Designing a minibinder against a bacterial FAS1-like dehydratase domain

An exposed strand edge offers backbone hydrogen bonds, a nonpolar patch calls for side chains of matching shape, and a polar rim needs partners that can compete with water. This site on a bacterial FAS1-like dehydratase domain-containing protein presents all three to a 64-residue minibinder.

Target sequence: MSESEDTAVDTPLVTPELLANIGRQDQPRREVVTRRDIKKYAISTGTTIPRYLSGDEAPPMFHVPLFWDVVGMDELSADGVSIDKLLPKFPLEKAMAGGLDITYHKPILPGDWLTATRTLTDIYEKRGRSGPLIFYEVVMEVRDDAGELVVTEKTTRILR

Starting binder sequence: MKESVEVKASEEDGKMVYRFTLIVTKDDKVTIGYVKIVGPISDEEVELAKRTFLIMRPRFFGIN

Predicted structure:
Amino acid sequence: MSESEDTAVDTPLVTPELLANIGRQDQPRREVVTRRDIKKYAISTGTTIPRYLSGDEAPPMFHVPLFWDVVGMDELSADGVSIDKLLPKFPLEKAMAGGLDITYHKPILPGDWLTATRTLTDIYEKRGRSGPLIFYEVVMEVRDDAGELVVTEKTTRILR
Amino acid sequence: MKESVEVKASEEDGKMVYRFTLIVTKDDKVTIGYVKIVGPISDEEVELAKRTFLIMRPRFFGIN
Repeated sequence: MSESEDTAVDTPLVTPELLANIGRQDQPRREVVTRRDIKKYAISTGTTIPRYLSGDEAPPMFHVPLFWDVVGMDELSADGVSIDKLLPKFPLEKAMAGGLDITYHKPILPGDWLTATRTLTDIYEKRGRSGPLIFYEVVMEVRDDAGELVVTEKTTRILR
Repeated sequence: MKESVEVKASEEDGKMVYRFTLIVTKDDKVTIGYVKIVGPISDEEVELAKRTFLIMRPRFFGIN
């Protein structure tokens, strides 16, 4: 059945098989927040805020380097060329503009134990002027040992 | 390479919401990244976030 129908009608790139990957979740990652790590990150950002420089509270975006080393630079990267085990193989592979939604629910403090879990939450297709586009969304939830949200991060990527 | 980060703040459902638009132009190519942060943050923390998005853009947005 791949003959006449394929030549006469737009064939969806986001198939039921691709959609079946929605809800896939990677292994949770648990990391401890140390004062030393906070101070190192704060210095790298160029901040002058005393509580960040002293390591008493993590600056914005600290969760990114906190979980980045163990995942490796070929995973969860916003580089668009990373091999991410959470993701299925898409029929379009050229990355373009992306979005990032971050919600900070509470501060990150030295001594905190944080667990990050990523879920592939959506895959959908849109038609652009230059052809089809595939969108996917990955949500990372960072929780403390009480199970409460600390950071929620949604990454949206567009493939063509 | 040219870059800019613009931020707009609004109150939504009783919470502060900050929307950042990162625009990077390199080799005559324009690439855009969007960030939304929910929660009260100070003006200095907003500026810190802007710098962080620029530094970490390859990791977050795939933008060099």

All structures and all shifts in binding described here come from computation, and none has been checked by experiment.

At the start, the binder's third strand pairs with target L100 and I102, while its helix runs from target R51 and Y52 across to M61, V64 and W68. Substitutions always refer to the binder. Each variant is made from the incumbent, the best design so far, and compared with it.

1. Q: What does G39L do in the loop after the third strand? A: It scores below the incumbent and is dropped. G39 has no steady contact with the target, and the model cannot place the leucine variant with confidence, so contacts offer no explanation.

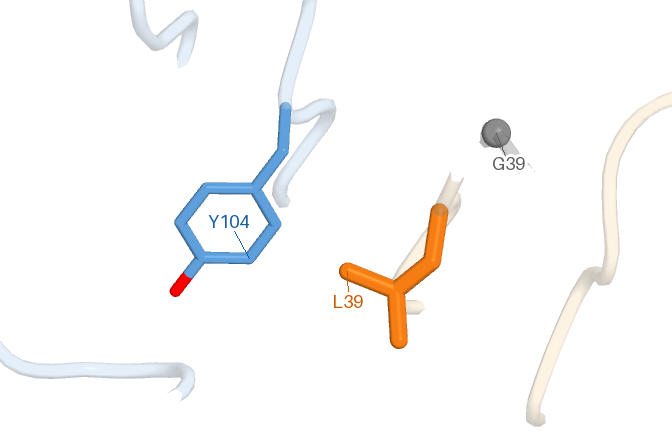
G39L near target Y104, with the old side chain in gray, the new one in orange and the target in blue. In every panel, a dashed line is a polar contact in that particular model; a bond that most other predictions lack is treated as absent in the text.

2. Q: How does V38M, on the third strand, fare? A: It scores about level, and valine stays. V38 makes a backbone hydrogen bond with target I102 and rests on T103, whereas methionine only grazes T103 and Y104. Elsewhere, binder E44 loses its hydrogen bond to target T48 and binder F61 gains contact with target G98, so gains and losses may offset each other.

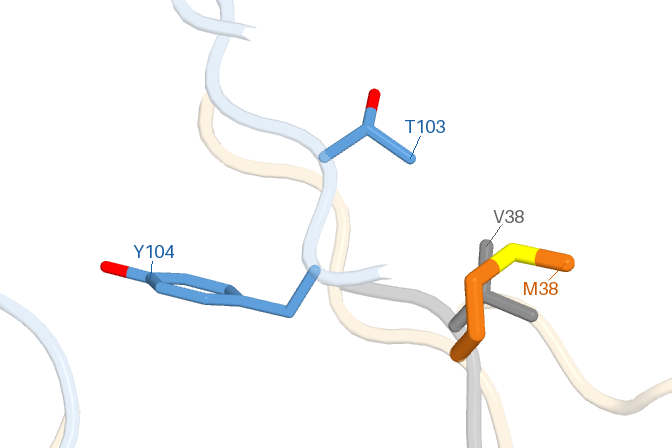
V38M beside target T103 and Y104, with the old binder laid onto the new pose.

3. Q: What follows from reversing a charge on the helix with R51E? A: Predicted binding is essentially unchanged, and the substitution is not kept. The binder's arginine donates a hydrogen bond to the backbone of target T45, while glutamate finds no lasting partner. That bond appears to be dispensable.

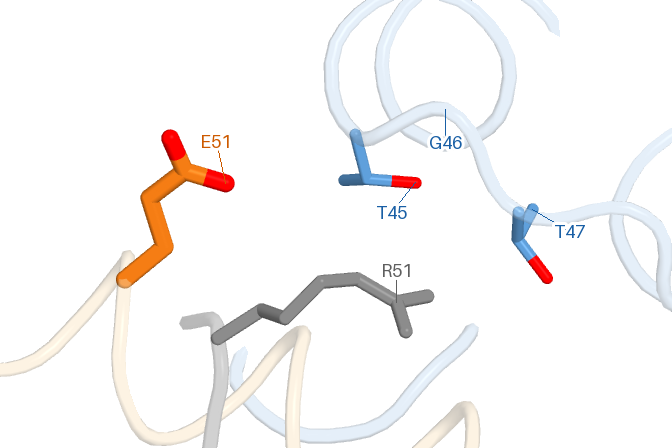
Binder R51E with target T45, G46 and T47.

4. Q: How does T52A in the helix compare? A: The calculation favors it, and it becomes the incumbent. Threonine and alanine both lie against target M61, but binder R51 now also packs against target T45, and binder F61 against target A97 and G98. Alanine suits a helix better and brings no hydroxyl to a nonpolar contact, which may help the helix settle.

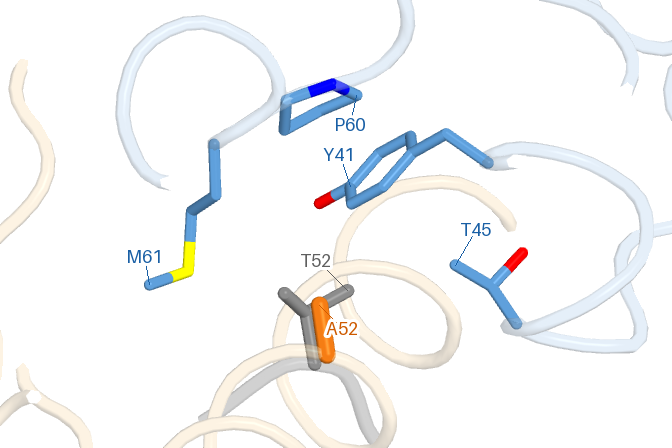
T52A with target Y41, T45, P60 and M61.

5. Q: What happens when I55Y puts an aromatic ring on the helix? A: The variant is less likely to bind, by the model, and is set aside. Isoleucine brushes target S44 and T45, but tyrosine holds no steady contact. Binder R59 gains target V64 while binder F61 loses target A97, suggesting that the ring shifts the fit without adding anything itself.

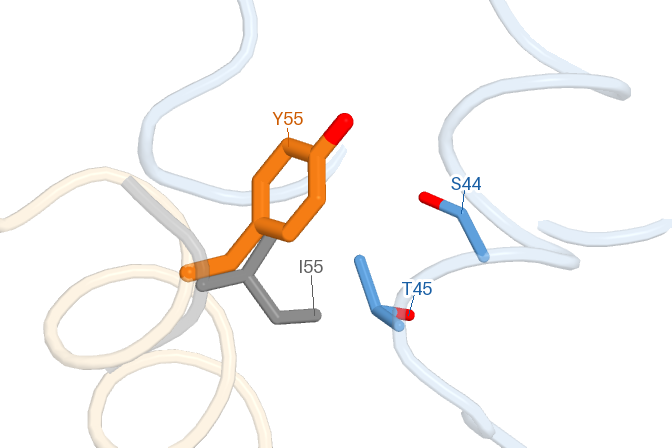
I55Y beside target S44 and T45.

6. Q: What comes of F53I+F60L, which makes two aromatic helix residues aliphatic? A: The pair scores far above the incumbent and is carried forward with T52A. F53 only skims target M61 in the incumbent, whereas I53 packs against it, and binder A52 gives up that contact. L60 keeps the contacts of F60 with target M61, V64 and L100, along with its backbone hydrogen bond to R157. Smaller side chains may fit this patch more comfortably, but neither substitution can be credited alone.

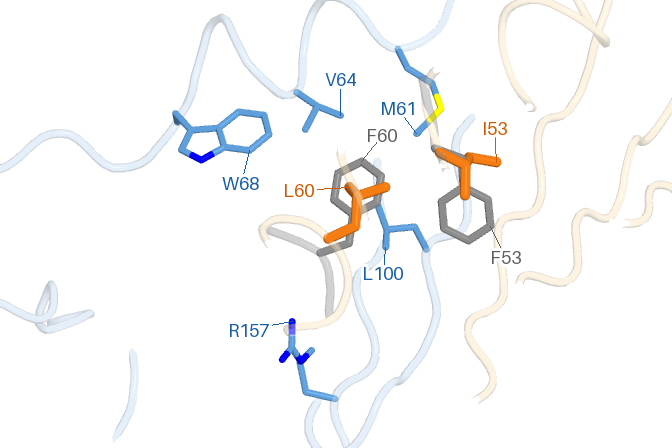
F53I+F60L with target M61, V64, W68, L100 and R157.

7. Q: Where does R59F+I63L, in the helix and the loop beyond it, rank? A: The calculation has no clear preference, so the incumbent stands. Phenylalanine lies against target W68 as arginine does, and L63 reaches target A97 where I63 has no stable partner. Together, these nonpolar contacts bring no evident advantage.

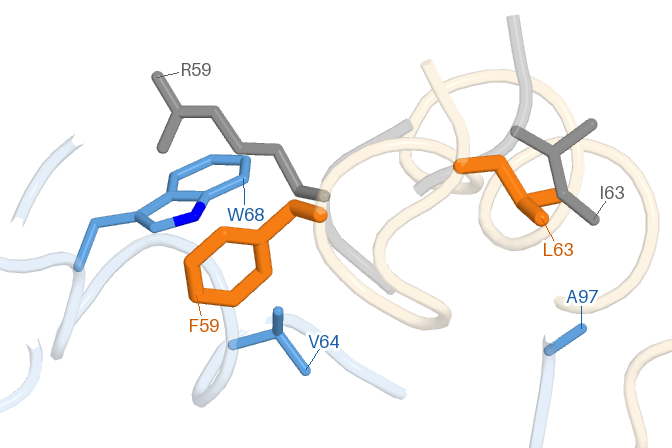
R59F+I63L with target V64, W68 and A97.

8. Q: What is the effect of removing a helix charge with E45I? A: It is expected neither to help nor to hurt, and glutamate stays. E45 forms a salt bridge with target R51 and both hydrogen-bonds to and leans on target Y52. Isoleucine instead packs against target I49, Y52 and P60, while target Y104 gains a backbone hydrogen bond with binder V38 and contact with binder P40. These additions may make up for the lost polar bonds.

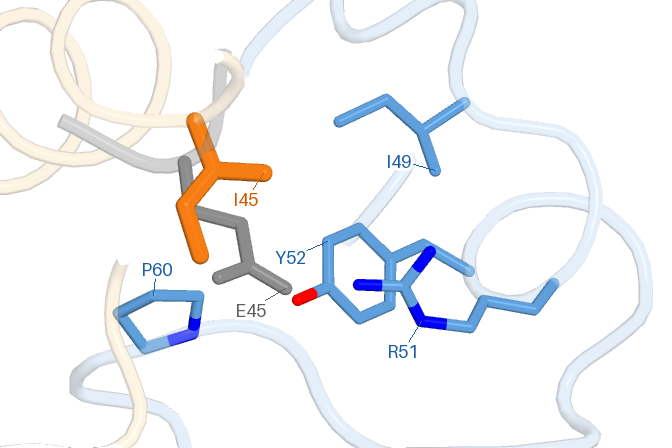
E45I with target I49, R51, Y52 and P60.

9. Q: How does the charge reversal K36E on the third strand turn out? A: It is disfavored by the calculation and discarded. Both residues make backbone hydrogen bonds with target L100 and I102 and lie against D101. Glutamate, however, puts a negative charge beside that aspartate, so repulsion is the likely cost.

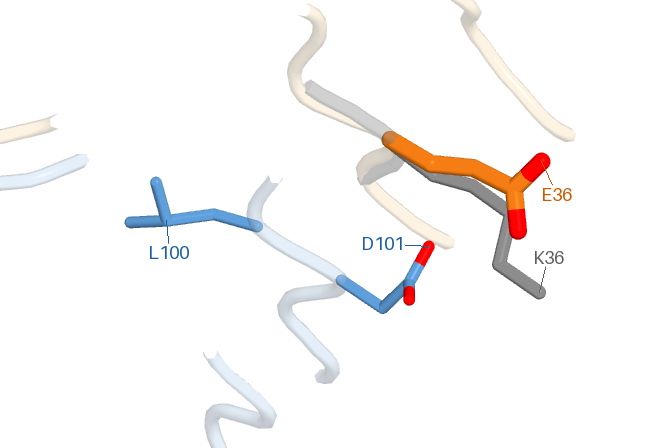
K36E beside target L100 and D101.

10. Q: What does Y34M do on the same strand? A: It scores on a par with the incumbent, which is retained. Position 34 bonds to target G98 and L100 through its backbone, and methionine does so just as tyrosine does. Binder L60 loses contact with target V64 at no apparent cost.

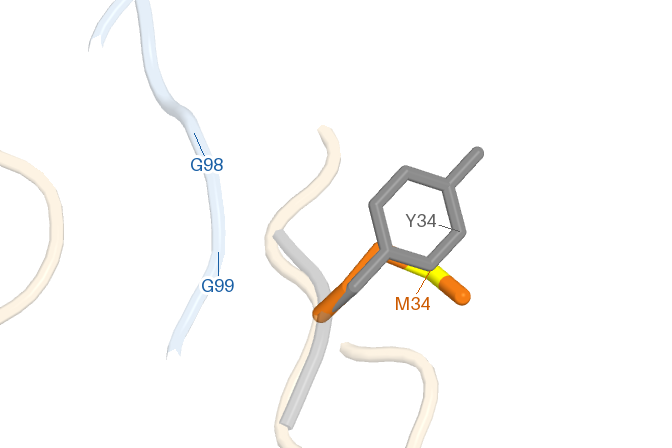
Y34M beside target G98 and G99.

11. Q: How does the loop substitution G39L fare now that the incumbent carries T52A+F53I+F60L? A: This variant is more likely to bind, by the model, and takes over as incumbent. Where glycine has no steady partner, leucine rests on target Y104. Binder V38 adds a backbone hydrogen bond to Y104 and binder V35 reaches target M61, although binder L48 and L60 lose target P60 and V64, respectively. The same substitution scores below the starting design in variant 1, so its value seems to depend on how the altered helix seats the binder.

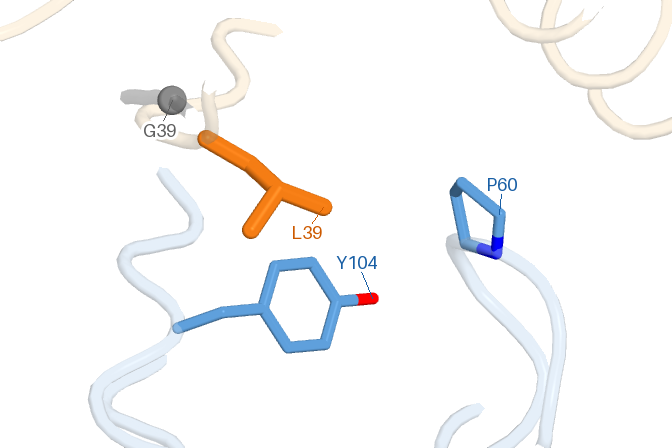
G39L with target P60 and Y104.

12. Q: What results from placing two charges on the third strand with T31K+Y34D? A: The variant scores far below the incumbent and is rejected. T31 grazes target A97, while lysine makes no lasting contact. D34 keeps the backbone bond to target L100 but loses the one to G98. Binder I37 and I53 leave target M61 and binder F61 leaves G98, while binder V35 and A52 gain packing. Aspartate is a poor strand former and may loosen the pairing, but the two substitutions are not tested separately.

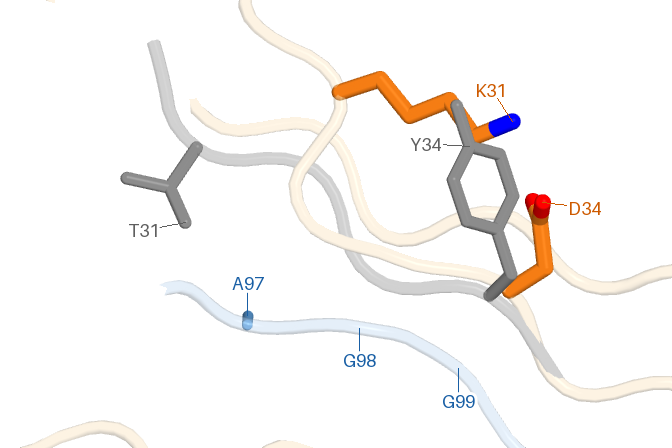
T31K+Y34D with target A97, G98 and G99.

13. Q: What happens when E45G removes a side chain from the helix? A: It is expected to hurt badly and is not adopted. Glycine only skims target I49, Y52 and P60, giving up the salt bridge to target R51 and the hydrogen bond to Y52. Binder E44 picks up a bridge to that arginine but loses target I49. Lost contacts and glycine's tendency to destabilize helices probably both contribute.

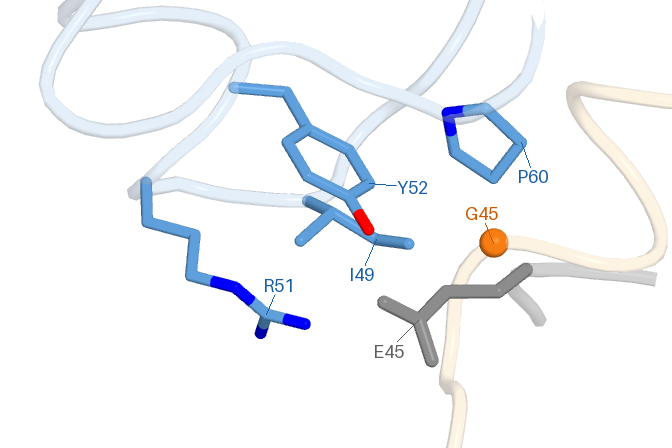
E45G with target I49, R51, Y52 and P60.

14. Q: And what of E45M at the same position? A: The calculation strongly disfavors it, so E45 remains. Methionine lies against target Y52 and P60 but replaces neither polar bond. Lost charge cannot be the whole explanation, since isoleucine scores level in variant 8. That variant also gains target I49 and the backbone bond between binder V38 and target Y104. The present incumbent already has that bond, perhaps leaving less room for compensation.

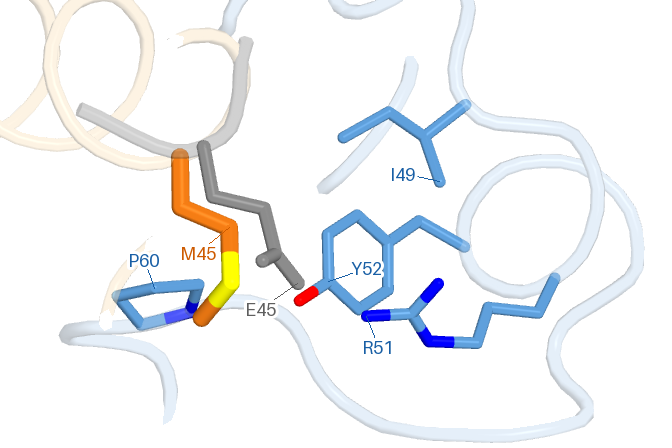
E45M with target I49, R51, Y52 and P60.

15. Q: How does I37V, which shortens a third-strand side chain by one carbon, compare? A: By the model it is far less likely to bind, and isoleucine stays. I37 spans target M61 and Y104, whereas valine reaches only Y104. Binder V35 also loses M61, and new contacts from binder M56 and L60 do not compensate. The extra carbon probably fills space between the paired strands and the nonpolar patch.

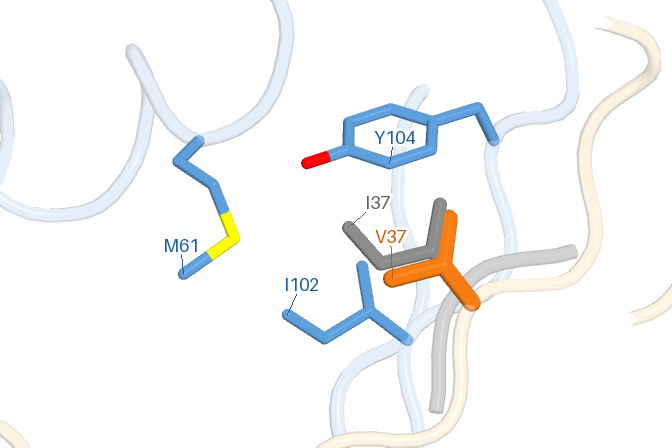
I37V with target M61, I102 and Y104.

16. Q: What does removing a hydroxyl from the third strand with Y34F do? A: The prediction hardly moves, and the incumbent stands. The backbone bonds to target G98 and L100 persist. As with methionine, this suggests that strand pairing matters more here than tyrosine's particular side chain.

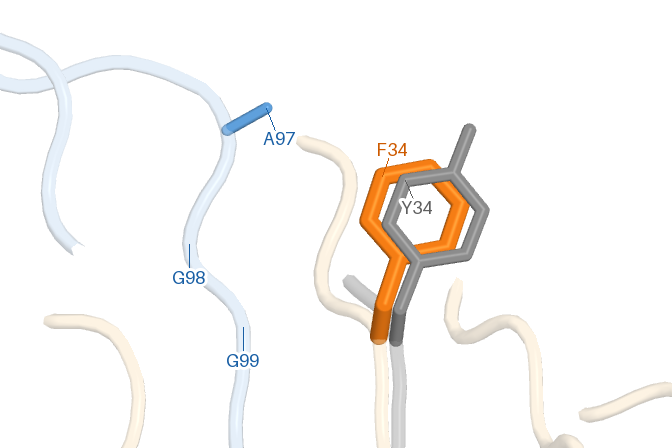
Y34F with target A97, G98 and G99.

17. Q: How does I37V+I55L, changing strand and helix together, perform? A: It scores far below the incumbent and is dropped. L55 packs against target S44, which isoleucine only brushes, but V37 again keeps target Y104 and loses M61. Binder V35 and I53 also leave M61, while binder A52 and L60 gain it. Since I37V alone is strongly disfavored, it is the likely cause, and I55L does not rescue it.

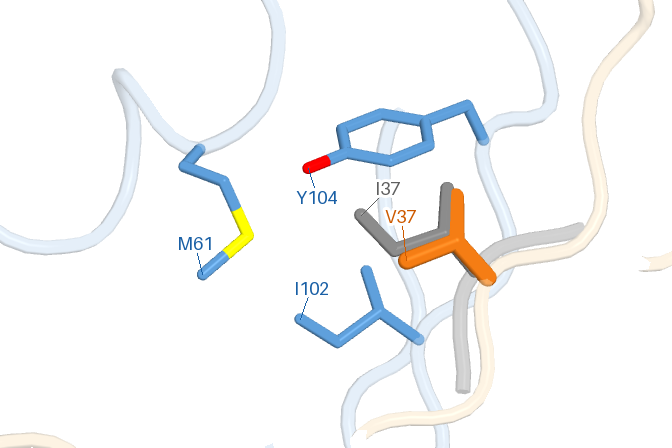
The I37V substitution of this variant with target M61, I102 and Y104.

The best design overall is variant 11, which carries G39L+T52A+F53I+F60L. It scores far above the start, and its interface is predicted with confidence.

Final binder sequence: MKESVEVKASEEDGKMVYRFTLIVTKDDKVTIGYVKIVLPISDEEVELAKRAILIMRPRLFGIN

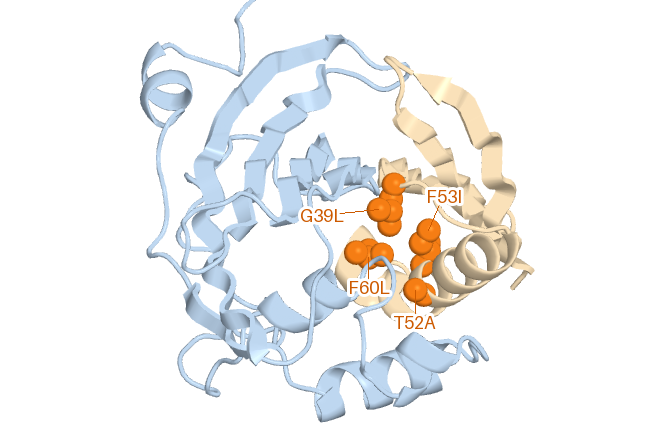
The whole final complex, with the target in pale blue, the binder in pale orange and the side chains that differ from the start as orange spheres.

The predictions favor a binder strand whose backbone at positions 34, 36 and 38 pairs with the target edge from G98 to Y104. Position 34 accepts tyrosine, phenylalanine or methionine, and position 36 prefers lysine to glutamate beside target D101. Position 37 needs the reach of isoleucine to touch both target M61 and Y104. Leucine at 39 adds packing on Y104, but is favored only with the revised helix.

On the binder helix, the calculation prefers compact nonpolar residues around target M61 and L100: alanine at 52, and isoleucine at 53 together with leucine at 60. Glutamate at 45 suits target R51 and Y52, with isoleucine an even trade in an earlier incumbent. The choices to avoid, by the model, are valine at 37, glycine or methionine at 45, glutamate at 36, tyrosine at 55, and lysine at 31 combined with aspartate at 34.